The starting design is a 68-residue minibinder that lays two helices across its target, a YecA family protein from Pseudomonadota.

Target sequence: MTGELLNDTEIDTLETYLFSPELEETAMDYFAVLGVMAAHVVTPKELSSVTLASMITGSSKHNSLPLDIAALLNKIAHSTRMEIEQDELLIIPTEPDSELDCISNWCGGFITYYLQDEARWMESDEELVAELLVPIMALSGLFLDEEPFNEIGHNESLLEEFCGQLPVIITDLYLHFHARKN

Starting design: MRFFDDDDDEELFEELLEAFLRIMRRLRAADASGDDDGFTIESALRRFRRFVQRLRRQRFRFHFFRFR

A model of the two together, with the target as the first chain:
């Protein structure tokens, strides 16, 4: 059902790991991890567990996740896939007073995943995939040094429109990469 | 008929799309040559990590408050 990603205890377990002293400077936050796992669900070809771990921890020295953490990630991916496949629009969790920051970190995680194998995402239909990724890229803040991405931050109406598009974008990417060929 | 600001938003979207494709072509060219130009994924990821740290500090406080 909607909002069945992780319960509060499971979120606490994941965040205790992500906040651990060894990972403090490099690991993603919870919302970025959710974005990574959404990309992992829609991708045409899953990244290896080593690459996934390194991405989430932000360090090649931490390229393996504890078994309980890996199980939580698998639960996130399963819940996300079920939401998409049941034609429910994906709900991106946020916190009060930080909604755009949560979404931005989610988008950053998503784009970080995509960048590991961007050629594979683009090979079937570059124009379609690029059109679907632009709102995620813009919200991520990753390329604020590049025109015109450097100007997007003060266009609040466009950013709100992009936020509203995210659930449909994820479903469309999933269908594009995973739909049966006829 | 049409929103006047919608035409400006559509134009900006097209510019974003062209920039996105240009960035991806640069990444592919850098990978093929083994060269790094002035643009790298590393600098983008460094910016991302700074944004993550801001929200992480806020989330860290809520984490302890909620369970204490």

All structures and binding outcomes here are predictions from a modeled interface, not measurements.

The binder's first helix sets Phe13, Leu16 and Phe20 into a hydrophobic patch around the target's Val134. Its second helix rests Phe48 against the target's Gly108 and Leu142, then runs toward acidic target residues, including Asp29, Glu95 and Asp101. Each design below mutates the best design so far and is compared with it. Only beneficial designs carry forward, and residues are the binder's unless assigned to the target.

What happens with phenylalanine in place of Met24, tyrosine in place of Val52 and asparagine in place of Gln53?

Prediction: The combination is strongly deleterious, and no reliable pose emerges. Met24 had touched the target's Tyr114 and Leu115, and Val52 the target's Met28 and Asp29. Larger rings may crowd these sites.

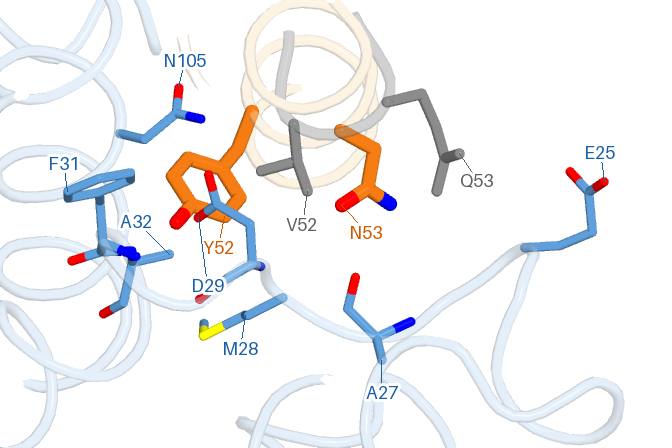
Tyr52 and Asn53 overlaid on the earlier pose near target Glu25, Met28 and Asp29, with old side chains gray, new ones orange and target residues blue. Dashes in these pictures mark polar contacts in a single prediction; only those that persist from model to model count as bonds in the text.

What about arginine in place of Leu55?

Prediction: This mutation is beneficial and is kept. Leucine lay against the target's Asp101, Cys102 and Asn105. Arginine forms salt bridges with the target's Asp29 and Glu95 and touches its Phe31, so a positive charge seems to suit this acidic region.

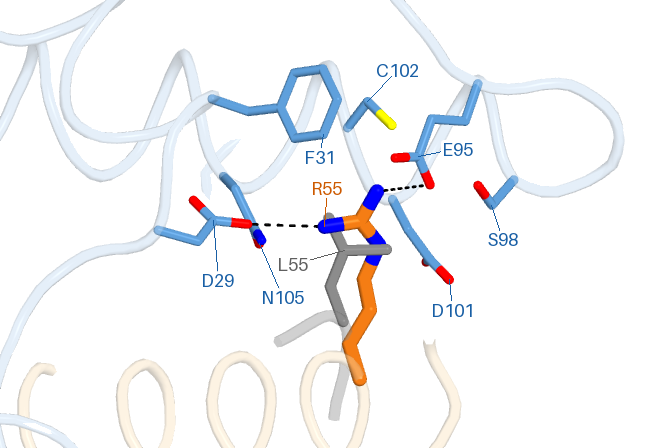
Arginine in place of Leu55, with target Asp29, Glu95 and Asp101.

How does the binder fare with glutamine in place of Glu15, leucine in place of Phe20 and methionine in place of Arg49?

Prediction: The effect is roughly neutral. Leu20 loses the target's Tyr114, Met122 and Phe149 but retains its Leu133, Val134 and Met137. Gln15 stays peripheral, while Met49 settles against the target's Thr26, perhaps compensating.

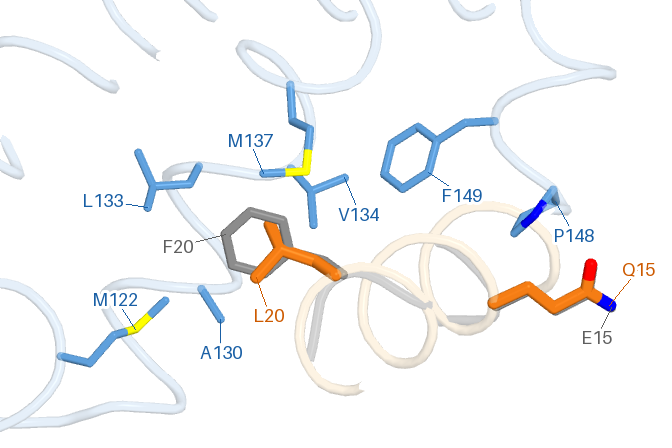
The new Leu20 and Gln15, with target Val134, Met137 and Pro148.

And with leucine in place of Phe13, isoleucine in place of Phe20 and glutamate in place of Thr40?

Prediction: This set is strongly deleterious, leaving no dependable pose. Thr40 had no lasting contact, so shrinking both aromatic residues on the hydrophobic patch is the likelier cause.

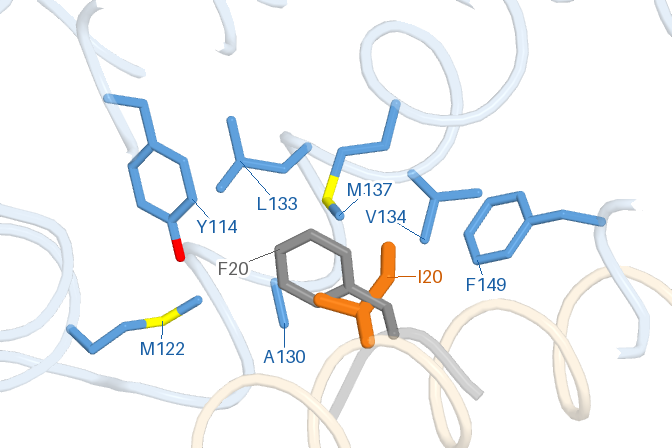
Isoleucine in place of Phe20, with target Tyr114, Val134 and Met137.

What follows from tyrosine in place of Phe3, arginine in place of Phe13 and glutamine in place of Leu21?

Prediction: The result is deleterious. Arg13 gives up the ring's contacts with the target's Val134, Pro135 and Phe162, and Gln21 leaves the target's Glu126 and Ala130. Position 3 stays unengaged, which points to lost hydrophobic packing.

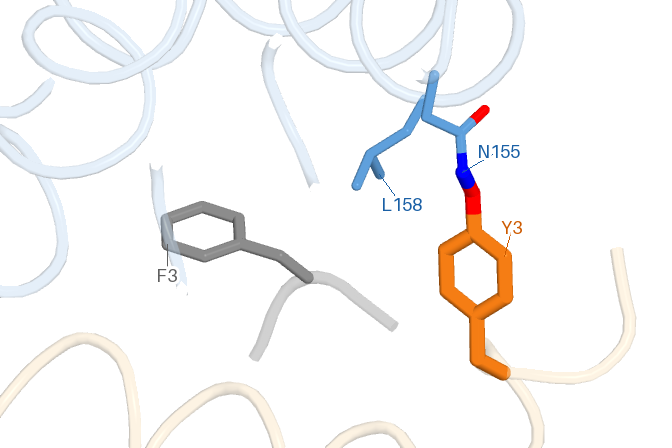
Tyrosine in place of Phe3, with the old binder overlaid on the new pose, near target Asn155 and Leu158.

How about serine in place of Phe3 and tyrosine in place of both Thr40 and Arg55?

Prediction: Together they are deleterious. Tyr55 still touches the target's Asp29 and Phe31 but cannot form arginine's salt bridges. That loss probably matters, since Ser3 and Tyr40 contribute little contact.

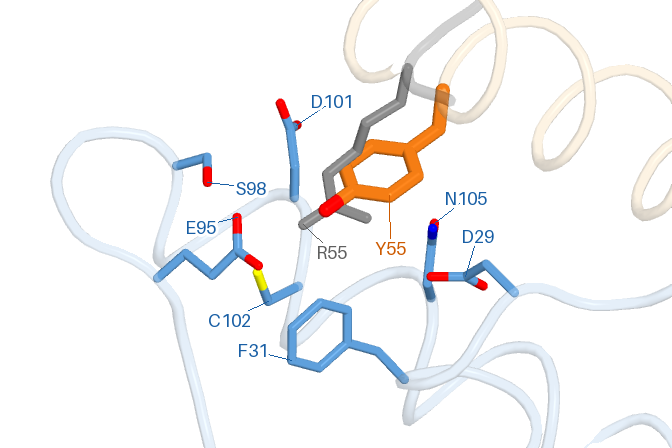
Tyrosine in place of Arg55, with target Asp29, Phe31 and Glu95.

What comes of phenylalanine in place of Leu16, leucine in place of Ala19, histidine in place of Arg47 and glutamine in place of Arg57?

Prediction: The design is strongly deleterious and cannot be placed with confidence. Ala19 had sat against the target's Pro148 and Phe149, where leucine may not fit, and Arg47 had paired with the target's Asp145. No single cause is isolated.

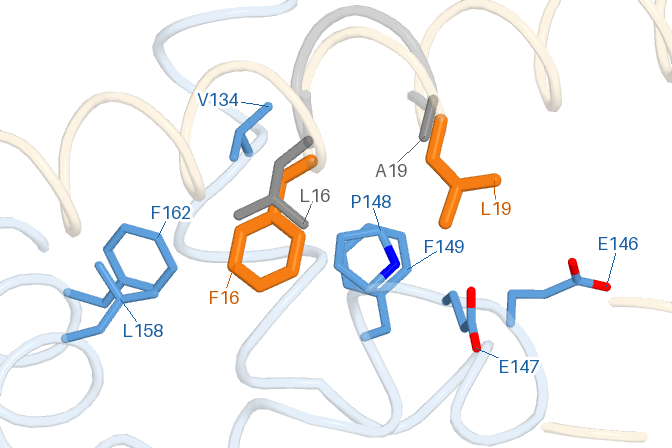
The new Phe16 and Leu19, with target Pro148, Phe149 and Phe162.

What does arginine in place of Met24 do alone?

Prediction: It is deleterious. Arginine gains salt bridges to the target's Glu118 and Glu126 but abandons its Tyr114 and Leu115, and Arg28 loses its own bridge to that Glu126. The new pairings apparently do not repay these losses.

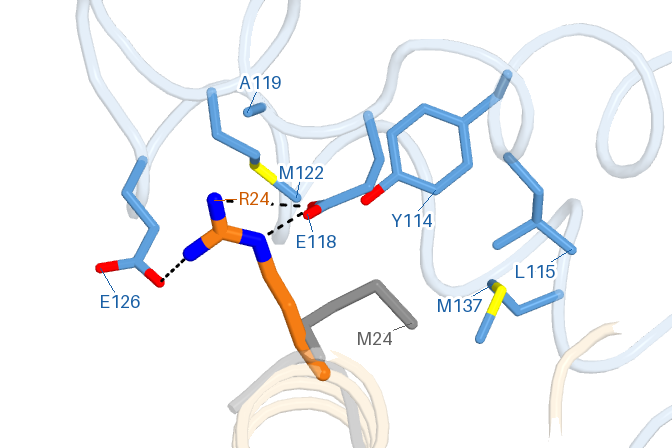
Arginine in place of Met24, with target Leu115, Glu118 and Glu126.

What about phenylalanine in place of Leu16, with glutamine in place of both Arg49 and Phe51?

Prediction: This design is beneficial, and all three mutations carry forward. Phe16 keeps leucine's contacts and adds the target's Ala138 and Leu158. Where the old side chains only grazed the surface, Gln49 hydrogen-bonds to the target's Gly58 backbone, and Gln51 to its Asn105 and the backbone of its Ser140. Fuller packing and polar bonding may both help.

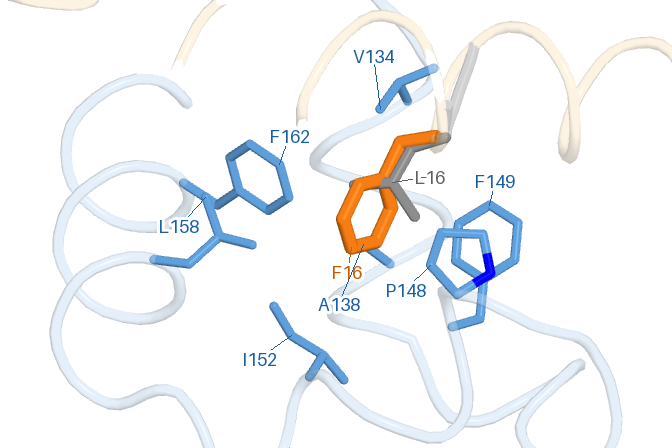
Phenylalanine in place of Leu16, with target Ala138, Phe149 and Leu158.

What happens with leucine in place of Arg28, alanine in place of Arg55 and methionine in place of both Phe48 and Gln58?

Prediction: The change is strongly deleterious. Salt bridges vanish from position 28 to the target's Glu118 and Glu126, and from 55 to its Asp29 and Glu95. Met48 also reaches less of the target than the ring did. These losses likely outweigh anything at the marginal position 58.

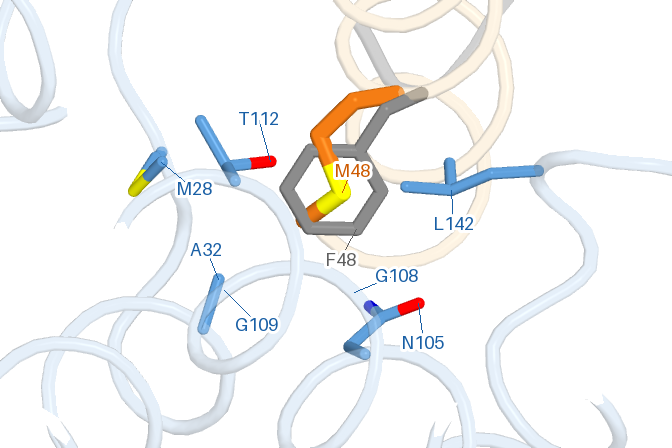
Methionine in place of Phe48, with target Ala32, Gly108 and Leu142.

How about lysine in place of both Met1 and Arg59, isoleucine in place of Met24 and histidine in place of Arg28?

Prediction: On balance, they are deleterious. Lys59 preserves the bridges to the target's Glu15 and Glu95, and Lys1 adds one to its Asp172. The cost more plausibly comes from Ile24 losing the target's Leu115 and His28 losing arginine's salt bridges.

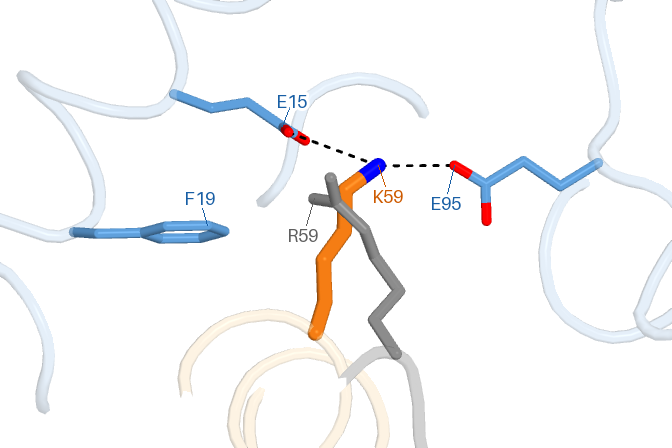
Lysine in place of Arg59, with target Glu15, Phe19 and Glu95.

What follows from arginine in place of both Phe16 and Phe39, with histidine in place of Phe48?

Prediction: These mutations are strongly deleterious, with no trustworthy pose. All three rings had covered nonpolar target surface, and burying a charge at position 16 is probably especially costly.

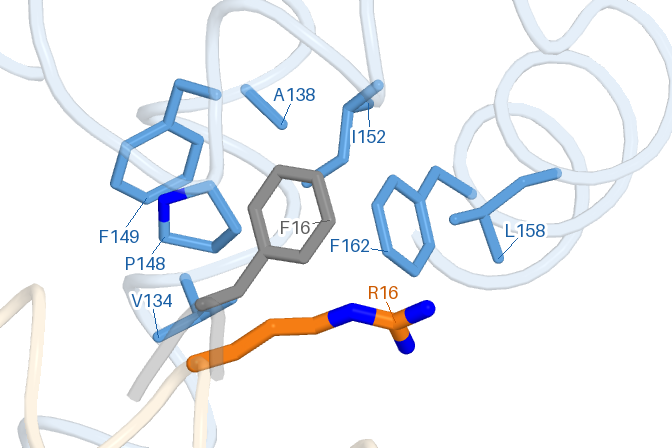
Arginine in place of Phe16, with target Val134, Phe149 and Phe162.

What of proline in place of both Met1 and Phe4, leucine in place of Phe48 and alanine in place of Arg59?

Prediction: The outcome is about neutral. Leu48 retains the target's Met28 and Gly108 but sheds other contacts, Pro4 leaves the target's Leu158 and Glu161, and Ala59 forms no salt bridges. Despite some gains elsewhere, the contacts do not explain this tolerance well.

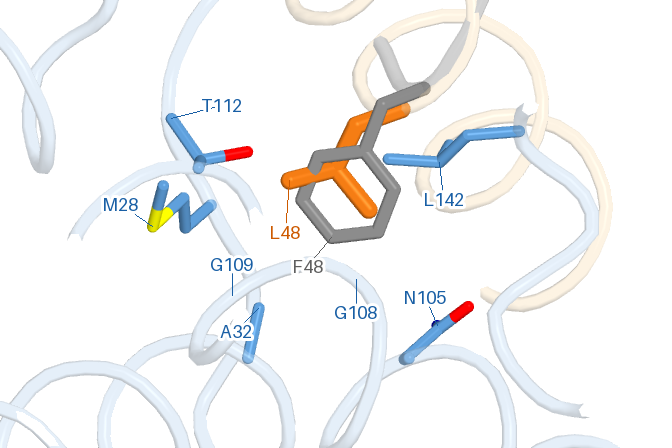
Leucine in place of Phe48, with target Met28, Gly108 and Leu142.

How does arginine in place of Met24 fare in the current background?

Prediction: Again it is deleterious. As before, it trades the target's Tyr114 and Leu115 for salt bridges and appears to displace Arg28 from the target's Glu126.

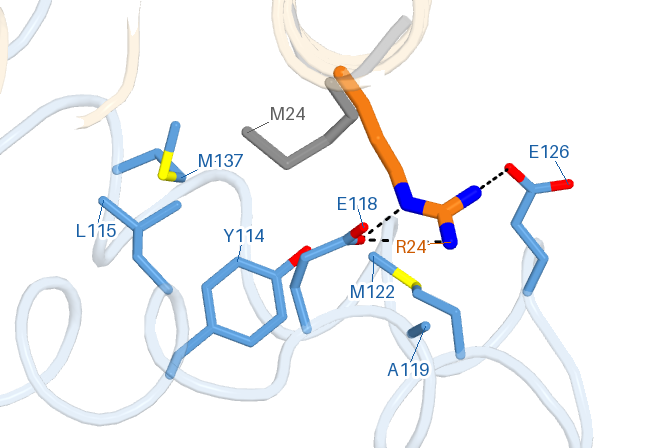
Arginine in place of Met24, with target Tyr114, Leu115 and Glu126.

And arginine in place of Met24 together with leucine in place of Phe39, valine in place of Ala44 and arginine in place of Gln53?

Prediction: The combination is beneficial and becomes the best design so far. Arg24 makes the same trade, but Val44 now reaches the target's Leu115 and Leu142, possibly covering surface that methionine vacated. Arg53 adds a salt bridge to the target's Glu25, while Leu39 loses the target's Phe143. Arg55 also exchanges the target's Glu95 for its Asp101. As a group, the three companions more than offset a mutation that was deleterious alone.

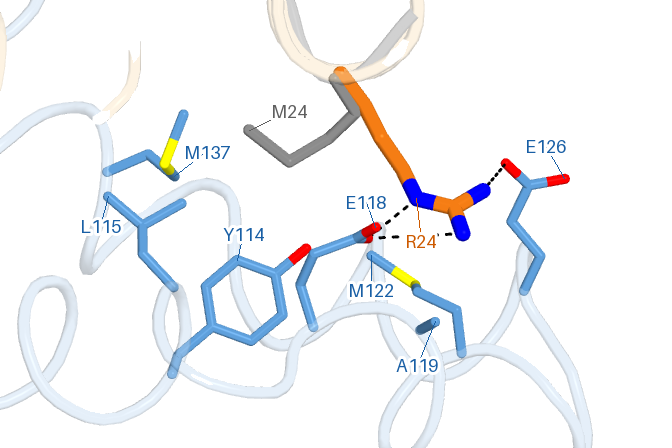
Arginine in place of Met24, with target Leu115, Glu118 and Met122.

What comes of isoleucine in place of Phe16, methionine in place of Leu17, histidine in place of Arg28 and proline in place of Leu45?

Prediction: The effect is strongly deleterious. Ile16 loses the target's Ala138, Leu158 and Phe162, and Met17 its Val134. His28 swaps a salt bridge for a hydrogen bond to the target's Glu118. Pro45 leaves the target's Thr112 and may distort the second helix.

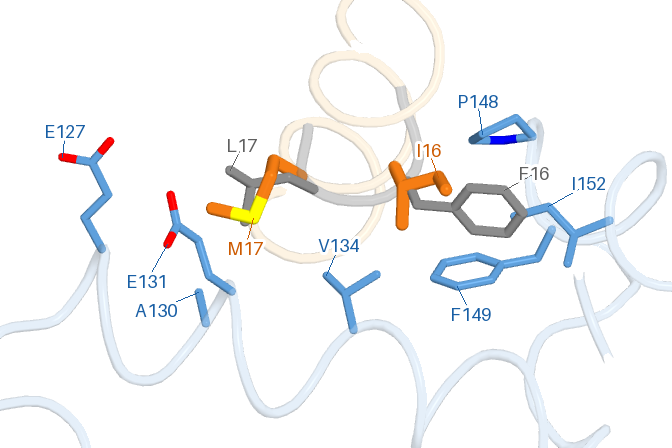
The new Ile16 and Met17, with target Ala130, Val134 and Phe149.

What does leucine in place of Phe67 do?

Prediction: It is essentially neutral. Neither side chain steadily engages the target from this spot on the third helix.

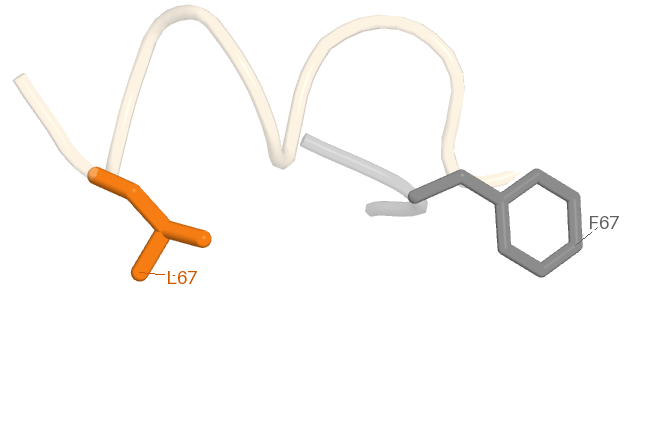
Leucine in place of Phe67, with the old binder overlaid on the new pose and no target residue close enough to draw.

What about serine in place of Met1, tyrosine in place of Asp7 and glutamate in place of Arg57?

Prediction: These are about neutral. Position 1 loses the target's Leu132, position 57 loses a salt bridge to the target's Glu25, and position 7 stays unengaged. The lost contacts seem dispensable.

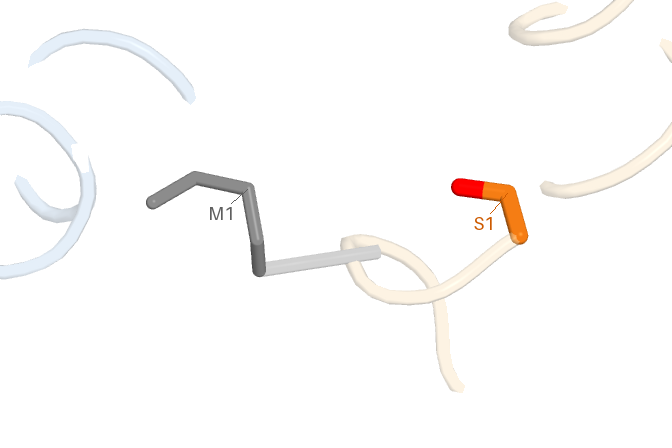
Serine in place of Met1, with the old binder overlaid on the new pose and no target residue within drawing range.

The best design overall carries Phe16, Arg24, Leu39, Val44, Gln49, Gln51, Arg53 and Arg55. Relative to the start, this set is predicted to be strongly beneficial, and its interface is modeled with confidence.

Final design: MRFFDDDDDEELFEEFLEAFLRIRRRLRAADASGDDDGLTIESVLRRFQRQVRRRRRQRFRFHFFRFR

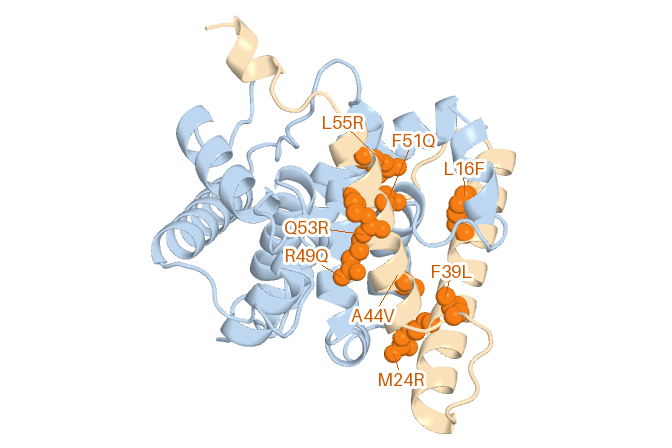
The final complex, with the target pale blue, the binder pale orange and side chains that differ from the start as orange spheres.

The predictions favor a hydrophobic center with polar and positive side chains around it. On the first helix, that means Phe13, Phe16, Leu17 and Phe20 around the target's Val134, although leucine at 20 is tolerated in one combination. On the second, Val44, Leu45 and Phe48 supply packing, with leucine at 48 likewise tolerated, while glutamines at 49 and 51 offer hydrogen bonds.

Arginine is favored opposite the target's acidic patches, most clearly at 55 and, on evidence from combined mutations, at 28 and 53. At 24, it appears in a beneficial design only when another residue covers the target's Leu115. The predictions argue against charges at 13 or 16, shrinking Phe13 and Phe20 together, and gaining salt bridges at the expense of hydrophobic contact at 24. Less certainly, they discourage extra bulk at 19 or 52 and proline within the second helix.